Engineer: The target is an archaeal Toprim domain-containing protein: MGHSNRSFPSNDRELLEAIDGWIEDVNMLDEGTVILVEGMKDTTALRTLGVVHPIVEVNKGRNMFDLVSDLRSEGCVNLVILTDWDRTGGIIASRIRKACSRLGVDYDLDRRRELSFLVGKWISCVESLPVFISHLDR

The starting design is a 79-residue minibinder: SRRRRRMRESLRLFVRIIRLLAGVSSEEARELKKETDEIQEKLVEAKRERASAEVYEKIYKEIQKLLEKVEELVKREAQ

Co-folded model of the target and the binder:
């Protein structure tokens, strides 16, 4: 466990509140929002936290242009990109962003940026978020 | 709008239920977690279908009833 903040009882509460705010902000995004993650464990984690938007798992071998085009044809108007905030996840996010730009589909990288800013010191993916929260909420 | 306000209120209470139940592990808690899963499926569908204010109002009332049960359980188990 890489959590080094033993002096954080009030900081832990602020961090928990910020994470709760992040969940609320995500849930309040407009209908037609689809969340893109790397795998099933990310999906499970987001559902465990109460996220209610449709979630689609990115197939790394799939053409991102085809993925975004299919999502647009199904009614998606905003793609929230929540790939891992590591090198590979950043490459995937960039590919999705470029496809969105080419196809004129709105995308959101702010949710990923905000989450990684809050917790990136300790974890690199949404998959780890429920366990991380459980360690803060003791 | 009324639809968005009720939606926001529903989602806030729903996340509170999830957080409260994470701290308990009894058989009663497991039954309430099943109810929570059912409500989550309704919220996911409501978002997907761009559901009406009336749909969110019904879900909100279900969430309020579940929250009461969860708060009572947490209170009893804290004793």
């Amino acid at each position: 466990m890489g959590h080094s903040n033993r002096s954080f009882p009030s900081n832990d509460r602020e961090l928990l509140e910020a994470i709760d705010g992040w969940i609320e902000d995500v849930n309040m995004l407009d209908e037609g929002t689809v969340i893109l993650v790397e795998g099933m464990k990310d999906t499970t984690a987001l559902r465990t936290l109460g996220v209610v938007h449709p979630i689609v798992e990115v197939n790394k071998g799939r053409n991102m242009f085809d993925l975004v085009s299919d999502l647009r044809s199904e009614g998606c108007v905003n793609l929230v990109i929540l790939t891992d905030w590591d090198r590979t996840g950043g490459i995937i996010a960039s590919r999705i962003r470029k496809a969105c730009s080419r196809l004129g589909v709105d995308y959101d990288l702010d949710r990923r940026r905000e989450l990684s800013f809050l917790v990136g010191k300790w974890i690199s993916c949404v998959e780890s978020l429920p366990v991380f929260i459980s360690h803060l909420d003791r | 709008s009324r639809r968005r306000r009720r939606m926001r209120e529903s989602l806030r209470l729903f996340v509170r239920i999830i957080r409260l139940l994470a701290g308990v592990s009894s058989e009663e808690a497991r039954e309430l977690k099943k109810e929570t899963d059912e409500i989550q499926e309704k919220l996911v569908e409501a978002k997907r279908e761009r559901a009406s204010a009336e749909v969110y109002e019904k879900i909100y009332k279900e969430i309020q009833k579940l929250l009461e049960k969860v708060e009572e359980l947490v209170k009893r188990e804290a004793q």

Where does it sit?

Analyst: All structures and binding outcomes here are computed predictions, not measurements. The site includes a helical stretch of the target bearing D20, I23, E24, N27 and M28, the loop from L29 to G32, and the segment from R47 to H53. The binder meets it with helix 1, helix 2 and the loop after helix 2.

Engineer: In binder helix 2, K47 hydrogen-bonds to the backbone of target N27 and L29 and rests against V52 and H53. Does binding get better or worse with K47E?

Analyst: Far worse, most likely. No reliable pose is predicted. Glutamate cannot donate hydrogen bonds to backbone carbonyls, and it probably brings unwelcome negative charge near target D30 and E31.

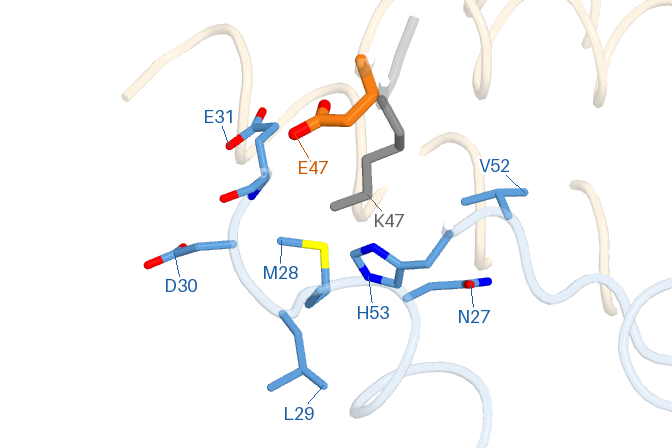
K47E overlaid on the earlier pose near target N27, L29, V52 and H53, with the old side chain gray, the new one orange and target residues blue. The close-ups each come from a single predicted structure, whose polar contacts are dashed; the description keeps to bonds found in a majority of the models.

Engineer: Binder V44, also in helix 2, leans on target V52. Does V44E improve binding, or is it a liability?

Analyst: It's a severe predicted liability, with no convincing complex. A carboxylate pressed against valine would likely shed water without gaining a polar partner.

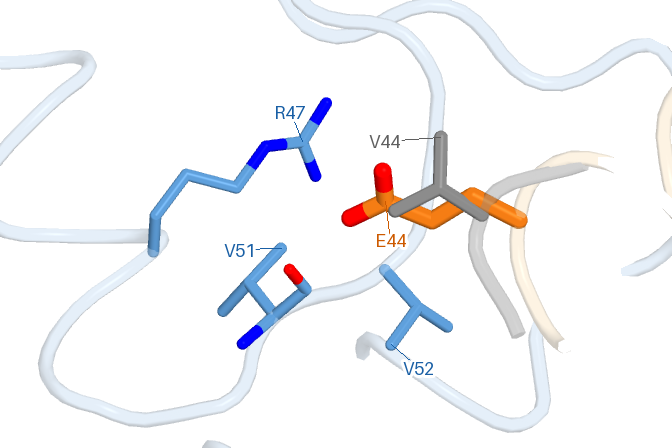
V44E overlaid on the earlier pose, beside target R47, V51 and V52.

Engineer: R50, in the binder's loop, lies against target E31. Can R50T out-bind the best design so far?

Analyst: No, the prediction is about a tie, so the substitution is not kept. Threonine still touches E31, which suggests this contact needs neither a long side chain nor a charge.

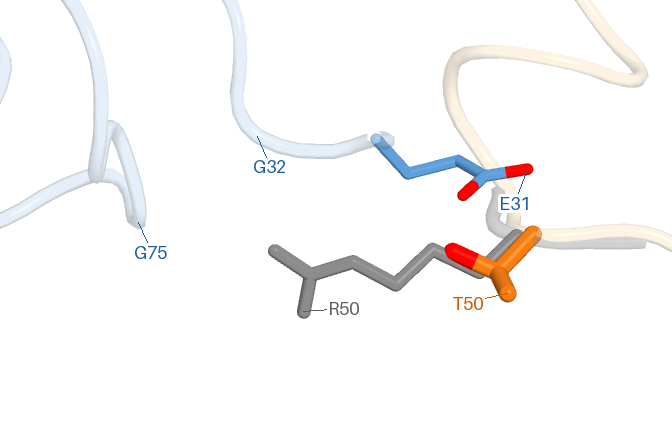
R50T with target E31, G32 and G75.

Engineer: In binder helix 1, R19 forms a salt bridge with target D20. Does R19K cost us anything?

Analyst: Yes, much of the predicted binding is lost, and the pose becomes uncertain. Lysine keeps the charge, so the position may depend on arginine's longer reach or its flat guanidinium group, which can engage both oxygens of a carboxylate.

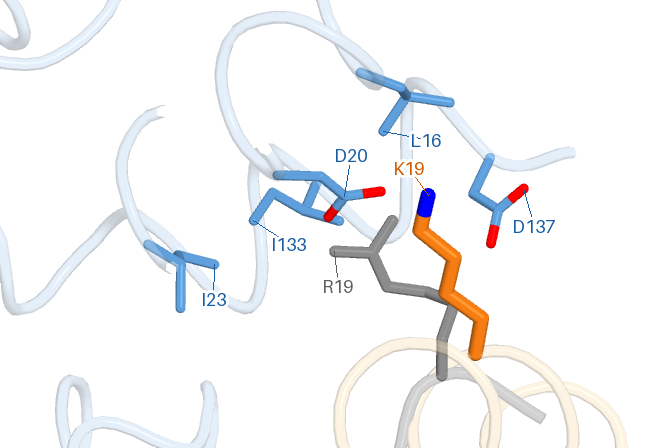
R19K overlaid on the earlier pose, near target D20, I23 and I133.

Engineer: How does R19V, at that same bridge to target D20, compare in affinity with the best design so far?

Analyst: It falls far short in the prediction, with no dependable placement. Valine is short and uncharged, so it presumably leaves D20 without its partner.

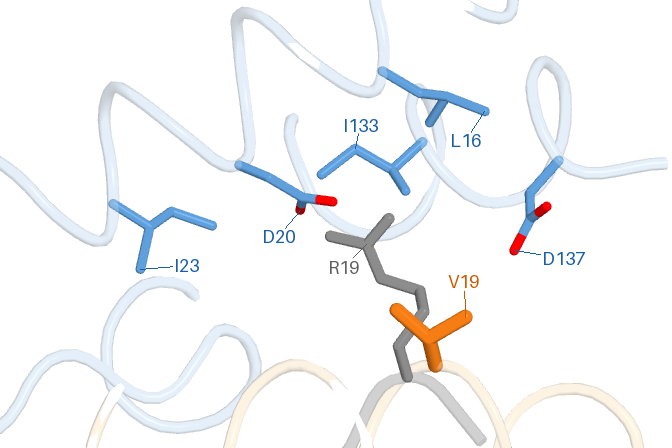
R19V overlaid on the earlier pose, near target D20, I23 and I133.

Engineer: Q40, in binder helix 2, hydrogen-bonds to the backbone of target R47 and V51 and also presses on R47. Is the binder worse after Q40E?

Analyst: Yes, it is expected to bind far worse, and no trustworthy pose emerges. The shape hardly changes, but glutamate lacks the amide NH2 that can donate to backbone carbonyls. The nearby target arginine apparently does not compensate.

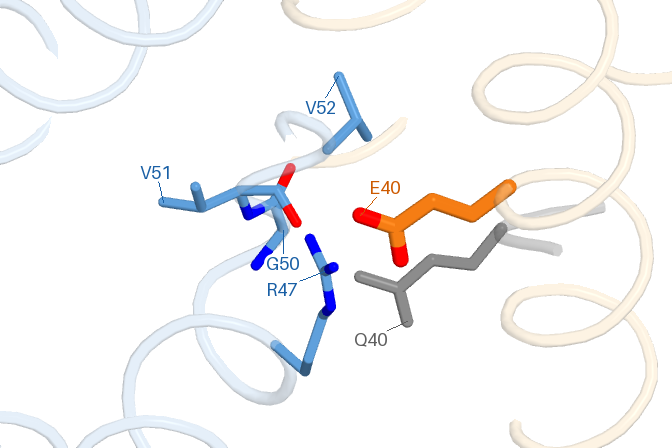
Q40E overlaid on the earlier pose, beside target R47, G50, V51 and V52.

Engineer: Binder R12, in helix 1, makes a salt bridge with target E24. Better or worse with R12K?

Analyst: Worse, most likely. Lysine still forms the bridge and also lies against E24, so the contacts don't explain the decline.

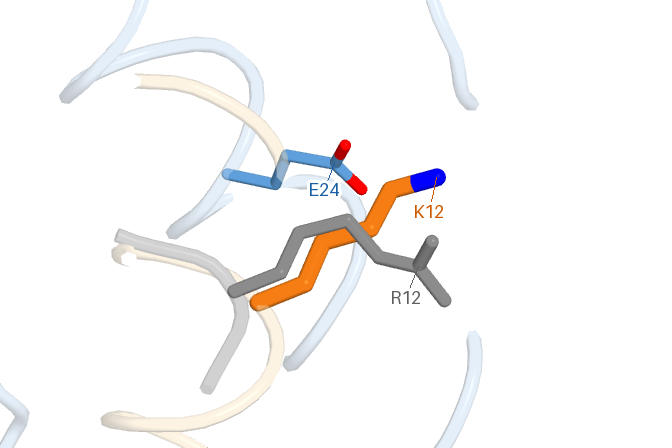
R12K with target E24.

Engineer: I18, in binder helix 1, only grazes target T48, L49 and G50. Is I18E an improvement or a liability?

Analyst: A major liability in the prediction, which finds no settled pose. Such light contact explains little. Glutamate may sit poorly beside the target's backbone oxygens, or it may disturb the packing of the binder's own helices.

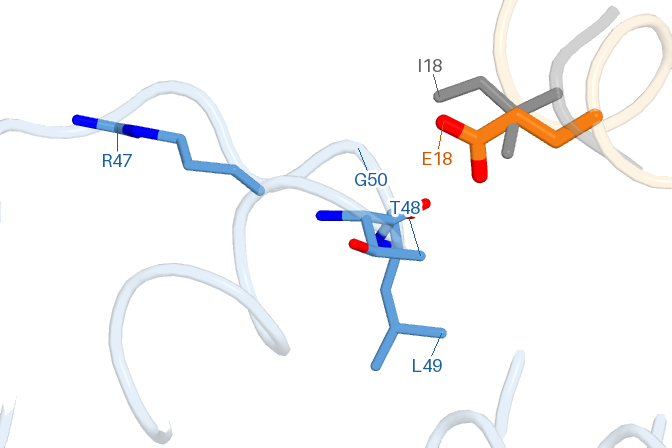
I18E overlaid on the earlier pose, near target T48, L49 and G50.

Engineer: Back to binder K47, which bonds to the backbone of target N27 and L29 and contacts V52 and H53. Can K47L out-bind the best design so far?

Analyst: No, it is predicted to fall far short, without a credible complex. Leucine could supply nonpolar contact, but like glutamate it has no side-chain donor. Together the substitutions suggest that lysine's charged, hydrogen-bonding tip matters.

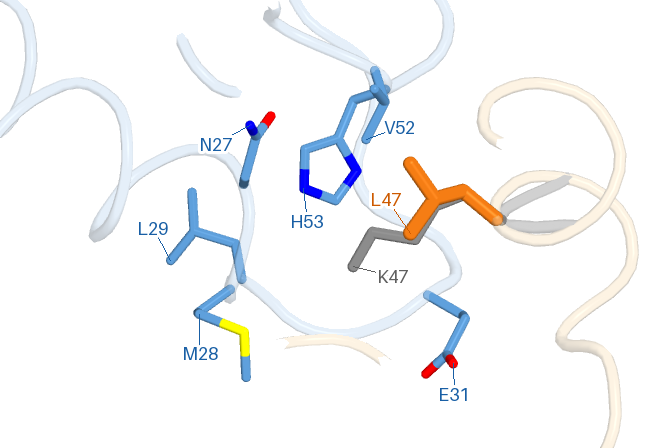
K47L overlaid on the earlier pose, near target N27, L29, V52 and H53.

Engineer: R4, early in binder helix 1, hydrogen-bonds to the backbone of target M28 and pairs with D30. Is there a cost to R4L?

Analyst: Yes, a large predicted loss, and the binder can't be placed with confidence. Leucine can make neither the hydrogen bond nor the salt bridge, which probably frees this end of the helix from the target's acidic loop.

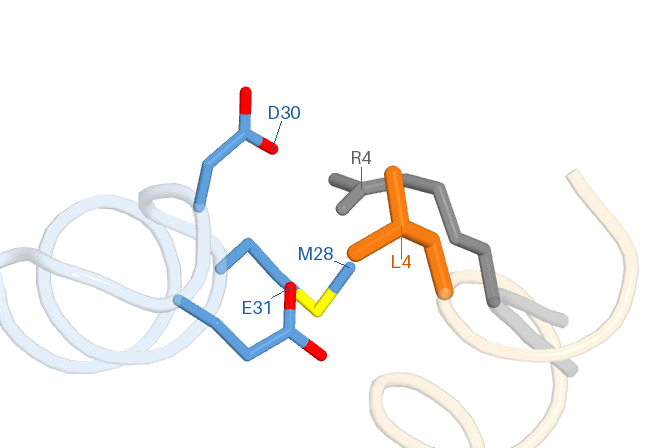
R4L overlaid on the earlier pose, beside target M28, D30 and E31.

Engineer: Binder L11, in helix 1, nestles against target N27 and V52. How does L11K compare with the best design so far?

Analyst: Its expected affinity is far lower, and no reliable pose results. Lysine likely pushes a charge into a partly nonpolar spot with no acid to pair with.

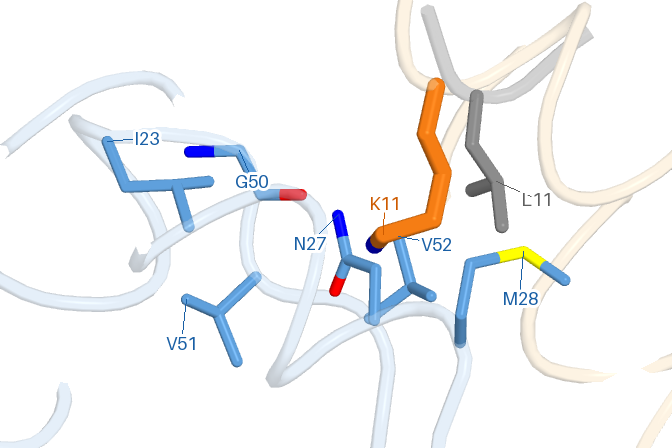
L11K overlaid on the earlier pose, near target I23, N27, M28 and V52.

Engineer: And with L11I in that spot against target N27 and V52, is it a worse binder?

Analyst: Yes, it is predicted to bind worse. Isoleucine keeps N27 but loses V52, and binder R12 loses its bridge to target E24. Branching closer to the backbone seems to stop the side chain from spanning the site, although it is just as hydrophobic.

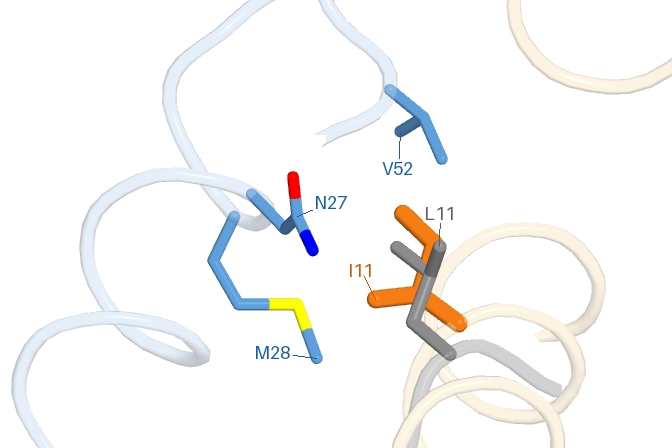
L11I with target N27, M28 and V52.

Engineer: Returning to binder V44 and its contact with target V52, does binding get better or worse with V44G?

Analyst: Far worse, most likely, with the pose left in doubt. Glycine removes the side chain covering V52, and its flexibility may also weaken helix 2.

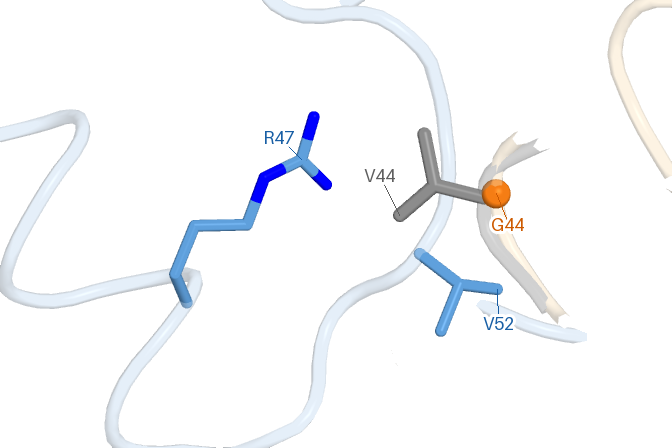
V44G overlaid on the earlier pose, beside target R47 and V52.

Engineer: Does V44I, at the same contact with target V52, improve binding or harm it?

Analyst: It improves predicted binding and becomes the best design so far. Isoleucine keeps V52 and reaches target R47, while binder R50 gains a salt bridge with target E31. The extra carbon plausibly extends the nonpolar packing that glycine removes and glutamate spoils.

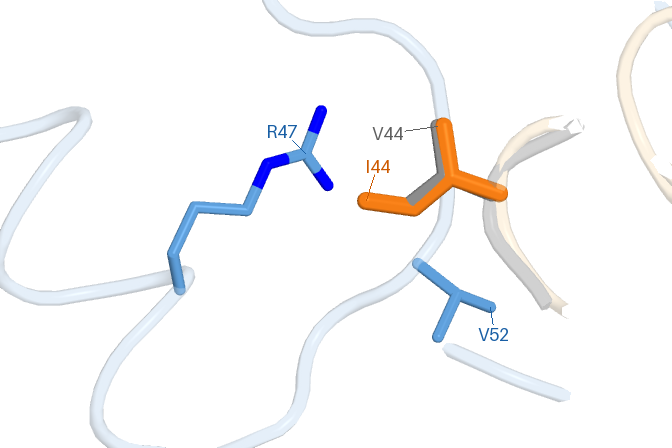
V44I with target R47 and V52.

Engineer: With I44 in place, binder V15 in helix 1 touches target I23. Can V15I out-bind that design?

Analyst: Yes, in the prediction it can, and it is carried forward. I15 keeps I23 and adds target G50, although binder I18 loses a contact with target L49. The slightly larger side chain probably fills spare room between the two parts of the site.

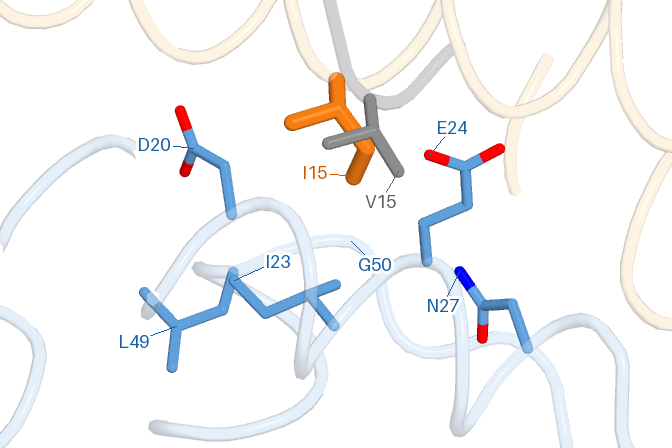
V15I with target D20, I23, E24, N27, L49 and G50.

Engineer: On the design with I15 and I44, binder L11 still meets target N27 and V52. Does L11Y cost us anything?

Analyst: No, it gains a great deal of predicted binding and is the new best design so far. Tyrosine keeps N27 and V52 and adds target M28. Nearby, binder R4 now presses on M28, and binder R8 and I15 on target E24, while binder M7 leaves M28 and I15 leaves target G50. The broad, uncharged ring seems to span a surface that isoleucine covers poorly and that rejects lysine's charge.

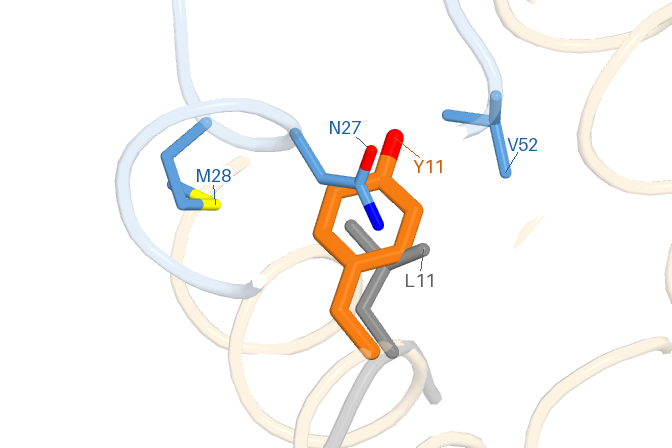
L11Y with target N27, M28 and V52.

Engineer: In that design, binder R19 bridges to target D20 and lies against D20 and I133. How does R19D compare in affinity?

Analyst: It is predicted to fall far short, with no convincing pose, and is dropped. Aspartate would set a negative charge opposite D20, and like lysine and valine it lacks arginine's reach and guanidinium group.

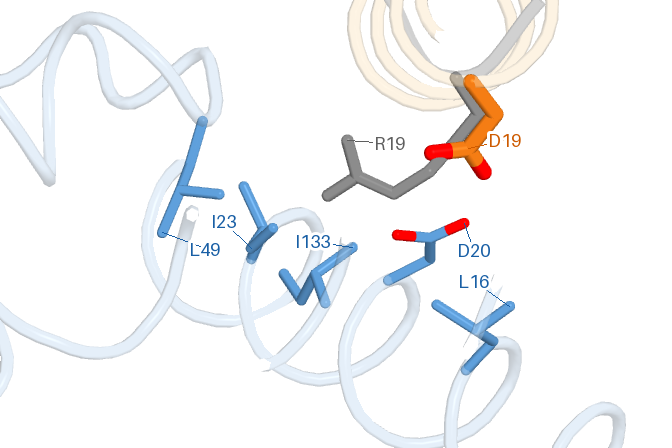
R19D overlaid on the earlier pose, near target D20, I23 and I133.

Engineer: Which design is best overall?

Analyst: The one combining V44I, V15I and L11Y. It is predicted to bind far better than the start, with a confidently modelled interface. Its sequence is: SRRRRRMRESYRLFIRIIRLLAGVSSEEARELKKETDEIQEKLIEAKRERASAEVYEKIYKEIQKLLEKVEELVKREAQ

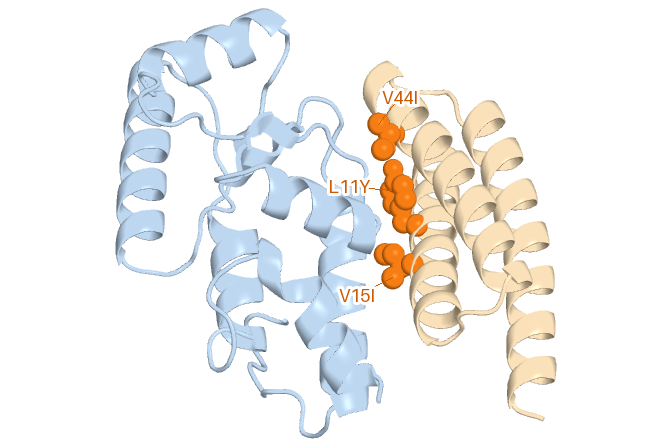
The final complex, with the target pale blue, the binder pale orange and the side chains changed by L11Y, V15I and V44I as orange spheres.

Engineer: What does this target want from a binder?

Analyst: The predictions favor a well-filled, largely nonpolar center. That means tyrosine at binder position 11 across target N27, M28 and V52, isoleucine at 15 against target D20, I23 and E24, and isoleucine at 44 against target R47 and V52. Binder F14 on target G50 and binder L43 on target V52 add to that patch, though neither is varied here.

Around it, they favor arginines facing the target's acids: binder R4 with D30, R12 with E24 and R19 with D20. Binder R3 and R8 also form salt bridges in the final model, but their importance is untested. Binder Q40 and K47 supply hydrogen bonds to the target's backbone and appear to need their donor groups, whereas binder position 50 tolerates threonine.

The predictions argue against acids at binder positions 18, 19, 40, 44 and 47, lysine or isoleucine at 11, glycine at 44, and nonpolar replacements for binder R4, R19 or K47. Keeping the charge is no guarantee either, since lysine is predicted to bind worse than arginine at both 12 and 19.